# A minibinder against a Suppressor of fused-like protein

The starting design, a 66-residue minibinder, rests its second and third helices against the target, a Suppressor of fused-like domain-containing protein from Bacilli.

Target sequence: MEYDKKETARKLLDDVGGTPRVYVFKDESGKEIDIFCGADSPIEHVSSYSTVGLSDYTLNKKIDDKSLRAEIIGSTDSRNDLFPNIISDCAFKVMDGSSPCIPGTVFLNAIDNYYLDFNMKHMLLTIPFLWELHDLEFDHEYVTWLFAVPISESEYHFFVENGYQKLEMLFEKKQIDIYDLNRSPVV

Starting design: MIEKTEEERKRNGKPAVEANGKQVSRERALKIANGEGTEEEREEAIEILKALEKRAKERFEELILN

Predicted complex (target, then binder):
Amino acid sequence: MEYDKKETARKLLDDVGGTPRVYVFKDESGKEIDIFCGADSPIEHVSSYSTVGLSDYTLNKKIDDKSLRAEIIGSTDSRNDLFPNIISDCAFKVMDGSSPCIPGTVFLNAIDNYYLDFNMKHMLLTIPFLWELHDLEFDHEYVTWLFAVPISESEYHFFVENGYQKLEMLFEKKQIDIYDLNRSPVV
Amino acid sequence: MIEKTEEERKRNGKPAVEANGKQVSRERALKIANGEGTEEEREEAIEILKALEKRAKERFEELILN
Repeated sequence: MEYDKKETARKLLDDVGGTPRVYVFKDESGKEIDIFCGADSPIEHVSSYSTVGLSDYTLNKKIDDKSLRAEIIGSTDSRNDLFPNIISDCAFKVMDGSSPCIPGTVFLNAIDNYYLDFNMKHMLLTIPFLWELHDLEFDHEYVTWLFAVPISESEYHFFVENGYQKLEMLFEKKQIDIYDLNRSPVV
Repeated sequence: MIEKTEEERKRNGKPAVEANGKQVSRERALKIANGEGTEEEREEAIEILKALEKRAKERFEELILN
């Protein structure tokens, strides 16, 4: 099967669900990114947002002779209606080469640019843990999803000093409310 | 904390939507609708947001059909 953006959108509908919409964002150079939204998924009053087509930008990695491509997904309280804008900014940094798109990538100030008074300031890319979003496999590519986790300034500094795995352990141990952009930091 | 420059803030991608001959981003429309603008500006922002929502539903349908 050849890579097809429709298959990415279909998978998001099937695996994430919700009431679907796709917002289109454009940067100043005229590049566009589609942001899928599933309202009330995984639970009521939470909305989930994923890039659709970020994987068109080659990541220059291969697994079993197939190119690895990535999409970004995140979920938040539905009242945080600027979240798709936040995700699109992260996507544009990947698309213009300013940022890698791998687990452990931090988009500094991604949240702070839109919500000045929230404890969460940045977005950290992790492997998915809210849904079982299995890779899409095509003849020459894999498409994988990375989960964008809101983190605070102190959590970012902890990550830099201690690494991704130690921070992830604290998130699990403390059972953070990942949907709350003003949640208490774990450190 | 690393302080952002004005230019770093301007480089973030933002959609542009016309309202009454002016381009208004989704971000700006939401802020105005939530109280950052005059009452007249708020009415315009709400109409922009309705148009964006309608377009978002149409875009999803376009993607799965093609």

The binder's third helix crosses the target strand holding R21, V22 and Y23, while its second helix lies near target F25, D81, L82 and N85. Nothing here is measured: the structures are computed, and every statement about binding derives from them.

Each candidate alters the baseline, the best design so far. Changes always name binder residues.

## 1. A56K and F60Q

What happens when two nonpolar residues in the third helix turn polar?

Prediction: Computed binding goes down sharply. In the baseline, A56 sits against target R21 and Y23, with a backbone hydrogen bond to V22, while F60 nestles among target L13, P20, R21, V22 and F36. The candidate cannot be placed reliably. Crowding by lysine or loss of the ring could be responsible.

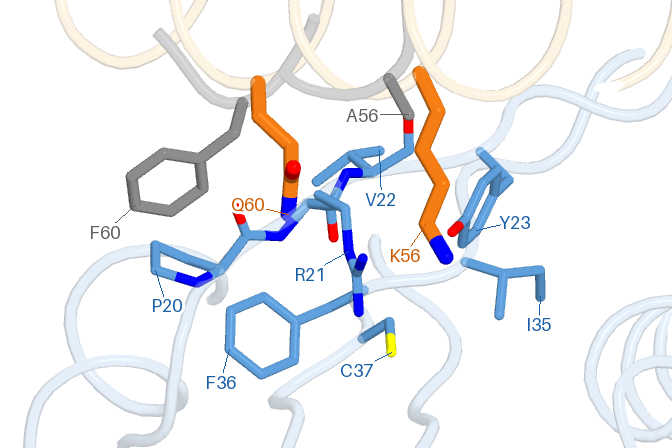
A56K and F60Q overlaid on the earlier pose near target R21, V22 and F36, with old side chains gray, new ones orange and target residues blue. Throughout, dashed lines are the polar contacts of just the one model drawn; some don't hold up in repeat predictions, and the text doesn't count them.

## 2. E53Q

Can an amide stand in for this acid?

Prediction: Predicted binding is much weaker, with no dependable pose. Binder E53 forms a salt bridge with target R21 and a hydrogen bond with target Y23. Glutamine keeps the shape but lacks the charge, so the salt bridge probably matters.

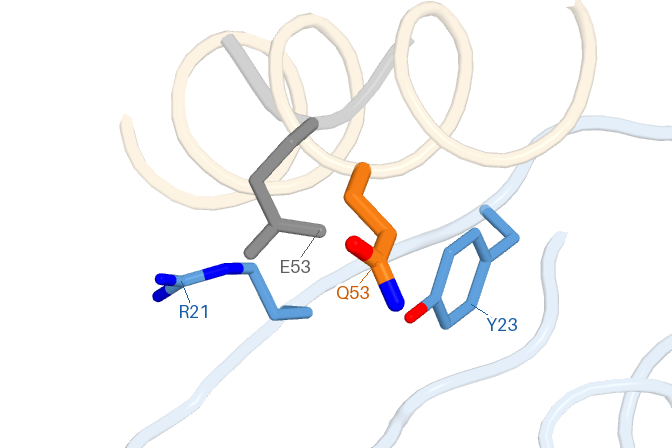
E53Q beside target R21 and Y23.

## 3. E27I and A56I

How does isoleucine fare at both positions?

Prediction: This is a far poorer predicted binder, and its placement is uncertain. Binder E27 ordinarily leans on target L82 and Y114. With A56 so close to the target strand, a branched replacement may not fit, though neither change is isolated.

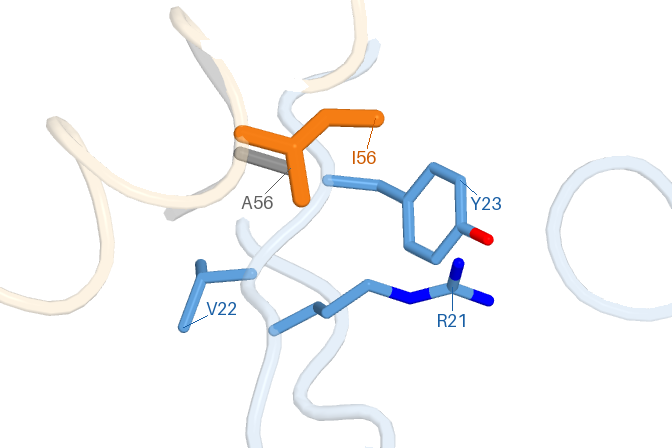
A56I beside target R21, V22 and Y23.

## 4. E27M and L30D

What if the second helix's acidic and greasy positions trade character?

Prediction: The pair is computed to be unfavorable, and no clear binding arrangement emerges. Binder L30 normally covers target D81 and L82. Aspartate would remove that nonpolar cover and bring like charges together, although methionine may contribute too.

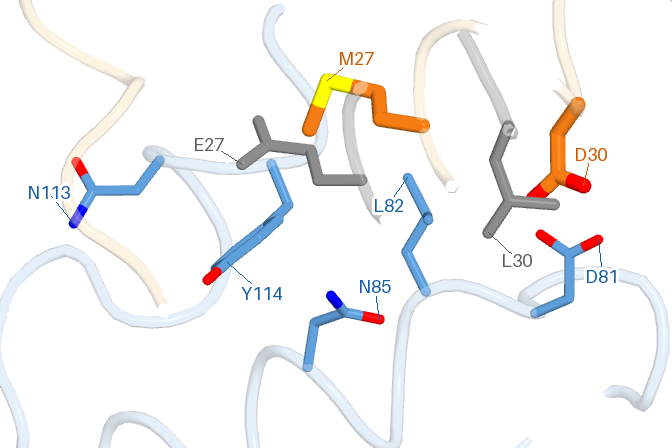
E27M and L30D near target D81, L82 and Y114.

## 5. E27D

Does shortening this acid matter?

Prediction: Computed binding is about level. Binder D27 keeps target Y114 but lets go of L82. Elsewhere, binder P15, A16 and V17 pick up target F92, K26 and F25, respectively. Gains and losses may cancel, and the baseline keeps E27.

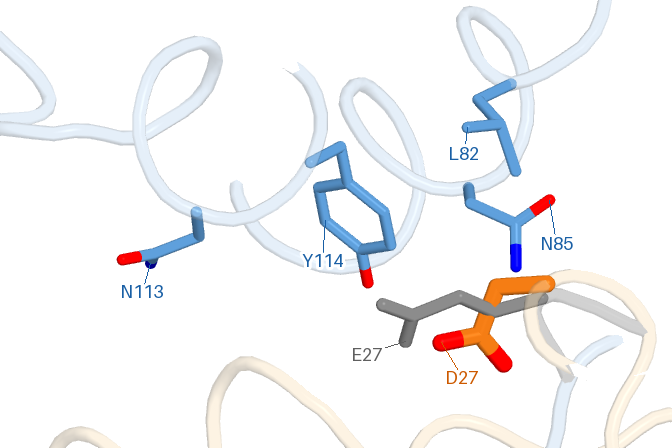
E27D near target L82 and Y114.

## 6. E53R and F60Y

What follows from reversing a charge and adding a hydroxyl?

Prediction: The combination is computed to be strongly unfavorable, leaving the pose unresolved. Arginine would face target R21 with repulsion in place of a salt bridge. Tyrosine brings a polar group to a largely nonpolar pocket. Either could do the damage.

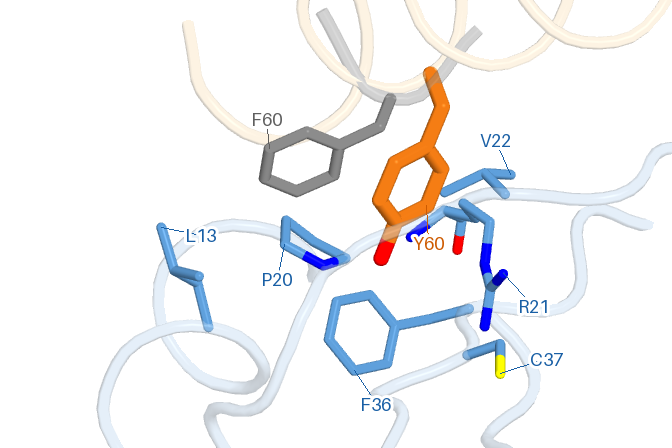
F60Y overlaid on the earlier pose near target L13, P20, V22 and F36.

## 7. Q23W and R55Q

What do a large ring in the binder's second strand and one less charge in its third helix do?

Prediction: Computed binding goes up. Binder Q23 makes no lasting contact, whereas W23 lies against target K26, whose long side chain suits an aromatic face. Position 55 only grazes target V22 either way. Tryptophan seems the likelier contributor, but the changes come together, and both enter the baseline.

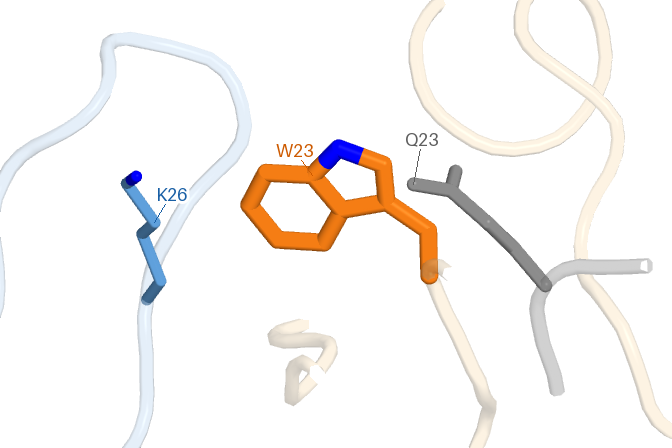
Q23W beside target K26.

## 8. E27V and A56Y

Is there room for valine at 27 and tyrosine at 56?

Prediction: Predicted binding is far weaker, and the binder finds no trustworthy position. Tyrosine replaces a mere methyl group beside target R21 and Y23. Every enlargement of A56 tried fares badly, suggesting tight space, though each has a companion change, here the loss of the acid near target L82.

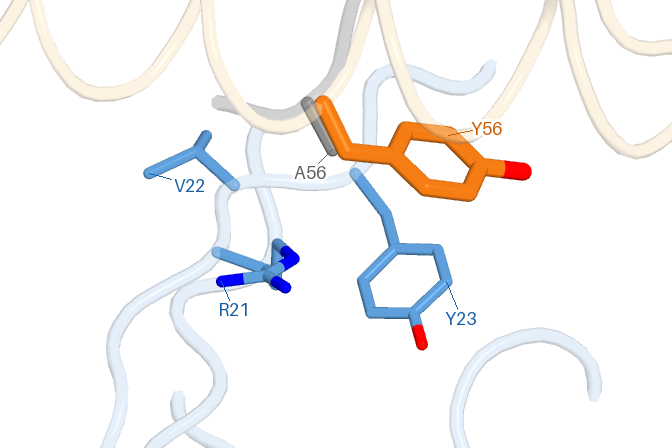
A56Y beside target R21, V22 and Y23.

## 9. R9Q and V17I

How do modest changes in the first helix and first strand play out?

Prediction: The candidate is a poorer predicted binder. Binder R9 touches target E28 and binder V17 touches target F25, but neither replacement keeps a consistent contact. Losing the positive charge near an acid, or the fit against a ring, could explain it.

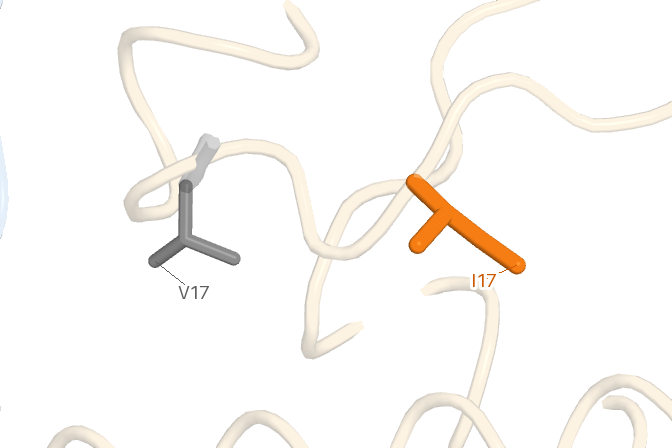
V17I with the old binder overlaid on the new pose, and no target residue near enough to draw.

## 10. E53R and L63Y

What about arginine at 53 with a ring near the third helix's end?

Prediction: Computed binding goes down steeply, and the modelled placement is unreliable. The salt bridge to target R21 is again forfeited, while bulky tyrosine replaces a leucine resting on target V22. Since removing the charge at 53 is already costly, this says little about tyrosine.

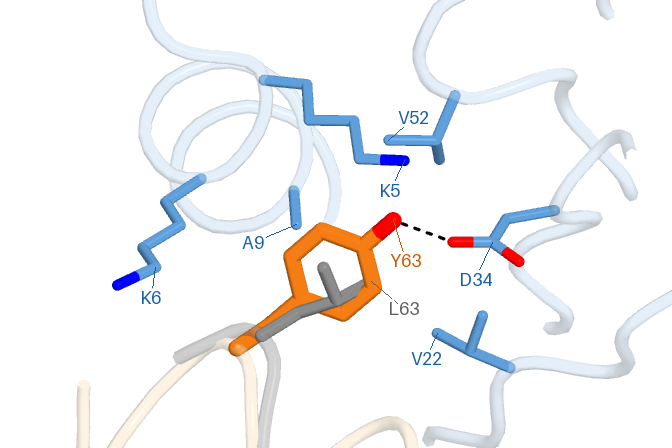
L63Y near target A9, V22 and D34.

## 11. F60I

Will another hydrophobic side chain serve?

Prediction: Predicted binding is weaker. Isoleucine retains target P20, R21, V22 and F36 but no longer reaches L13, and binder L63 gains target D34. The smaller side chain apparently fills the pocket less completely.

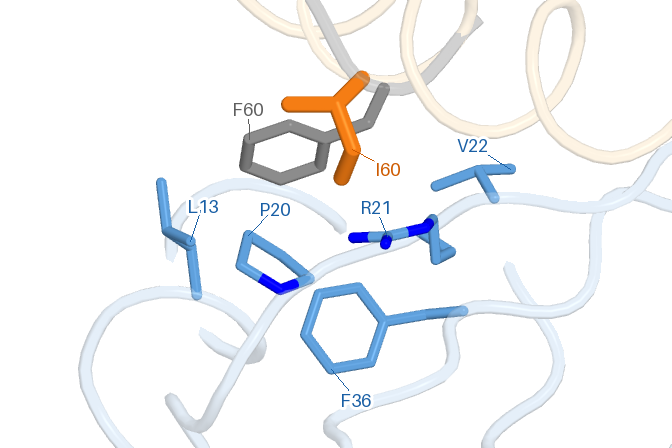
F60I among target L13, P20, R21, V22 and F36.

## 12. K31I and F60Y

How does tyrosine at 60 behave alongside isoleucine in the second helix?

Prediction: Together they are computed to be highly unfavorable. Binder K31 brushes target L82 and Y114, and I31 loses even that. Y60 stays in the pocket but drops target R21. Binder W23 leaves target K26, and binder R26 gives up target F25 and N85 for Y23. The interface seems to shift, though the cause could be either change.

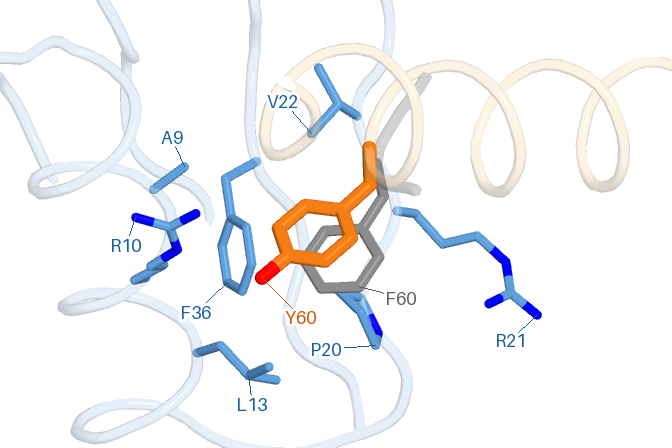
F60Y among target L13, P20, R21, V22 and F36.

## 13. L63I

Does moving a side chain's branch point make a difference?

Prediction: Computed binding goes down. Binder I63 adds target K5 and D34 to the V22 contact, but binder I64 and N66 lose backbone hydrogen bonds to target R10 and K6. Branching next to the backbone suits helices less well and may unsettle this end.

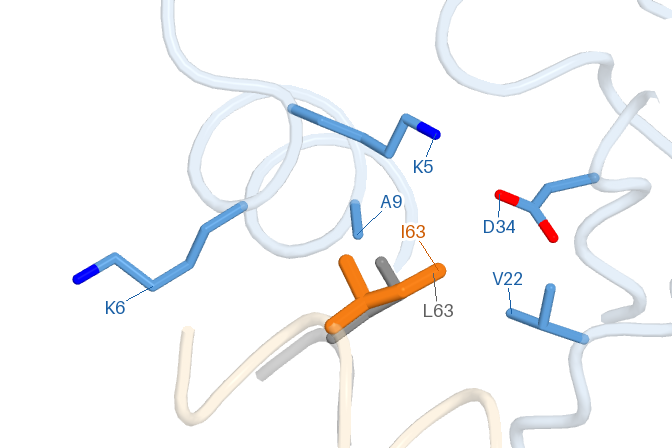
L63I near target K5, V22 and D34.

## 14. R26Y

What happens when a ring replaces this hydrogen-bonding arginine?

Prediction: Predicted binding is much stronger. Binder R26 touches target F25 and hydrogen-bonds to N85 and the D81 backbone. Y26 gives up those bonds and lies against target F25, P84 and N85. Binder K14 also gains target N113 and Y114, and binder P15 forms a backbone hydrogen bond to target N85. A flat ring probably seats better here, helping the neighboring loop settle. Y26 joins the baseline.

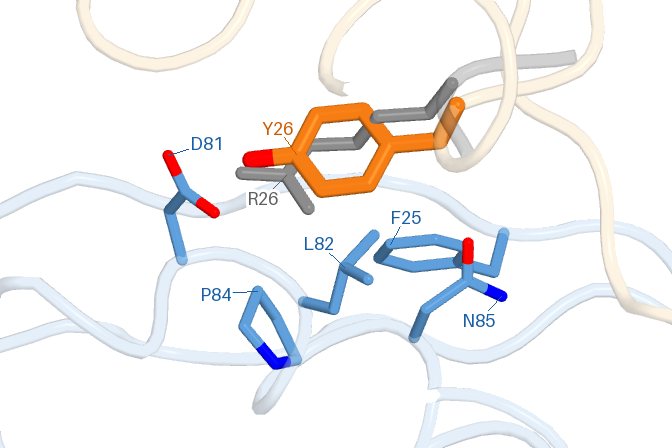
R26Y among target F25, D81, P84 and N85.

## 15. K14R and Y26R

What does arginine do at both the loop and helix positions?

Prediction: This is a much poorer predicted binder. R26 recovers its old hydrogen bonds, but binder R14 abandons target N113 and Y114 for K26. Binder P15 loses target F25, N85 and S88, although binder R11 gains target N113. Losing the ring plausibly explains much of this, leaving the effect of K14R uncertain.

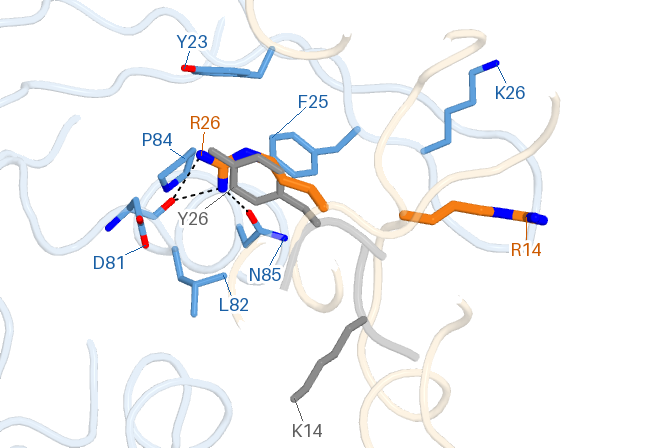
K14R and Y26R near target F25, K26, D81 and N85.

## 16. L52V and Q55R

What comes of a shorter side chain at 52 and arginine's return at 55?

Prediction: The pair is computed to be favorable. Binder V52 sits against target Y23, which leucine only skims, while position 55 still just grazes target V22. Binder V17 gains target Y23, and binder W23 and the E18 backbone engage target V24. Binder Y26 loses target P84 and N85 but keeps F25. Compact valine may let the strands draw closer, though neither change is tested alone. Both carry forward.

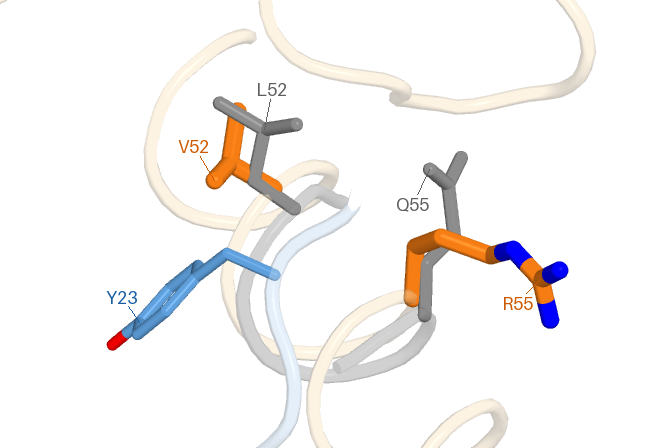
L52V and Q55R, with target Y23.

## 17. K4D and Y26R

How does arginine at 26 fare with a charge reversal in the first helix?

Prediction: Computed binding goes down markedly. Position 4 stays clear of the target either way. Binder R26 meets target Y23 and the D81 backbone instead of F25, and binder P15, V17 and W23 lose target N85, Y23 and F25, respectively. Losing tyrosine is the likelier cause, though K4D is not excluded.

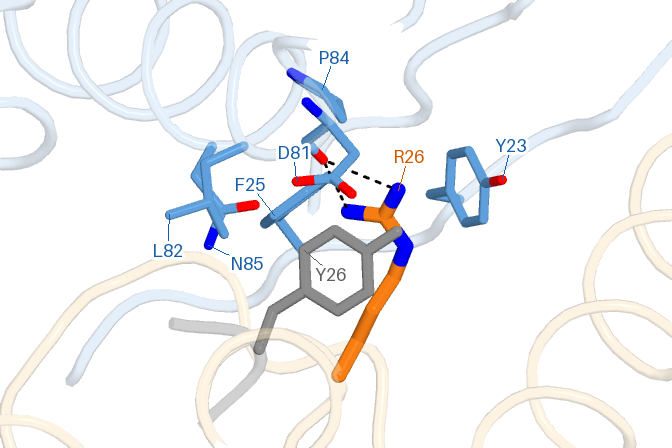
Y26R near target Y23, F25 and D81.

## The overall best design

Candidate 16 is the best, with a confidently modelled interface and much stronger predicted binding than the start. It carries Q23W, R26Y and L52V, with position 55 back at arginine.

Final design: MIEKTEEERKRNGKPAVEANGKWVSYERALKIANGEGTEEEREEAIEILKAVEKRAKERFEELILN

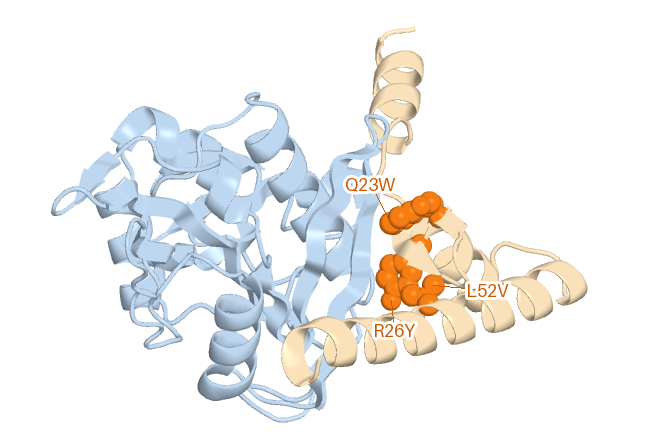
The final complex, target pale blue and binder pale orange, with side chains that differ from the start as orange spheres.

## What this target wants

Along the binder's third helix, the predictions favor an acid at 53 facing target R21, phenylalanine at 60 in the pocket by target L13, P20 and V22, and leucine at 63. Small alanine at 56 and compact valine at 52 also look preferable, on evidence from paired changes.

Around target F25, they favor tyrosine at binder position 26, the clearest single gain, and probably tryptophan at 23. In the final model, binder residues 14 to 18 add loop contacts and strand pairing, while L30 covers target L82. Position 27 accepts either acid.

The predictions argue against removing the charge at 53, putting isoleucine at 60 or 63, and restoring arginine at 26. Less certainly, they discourage bulk at 56, polar groups at 60 and an acid at 30.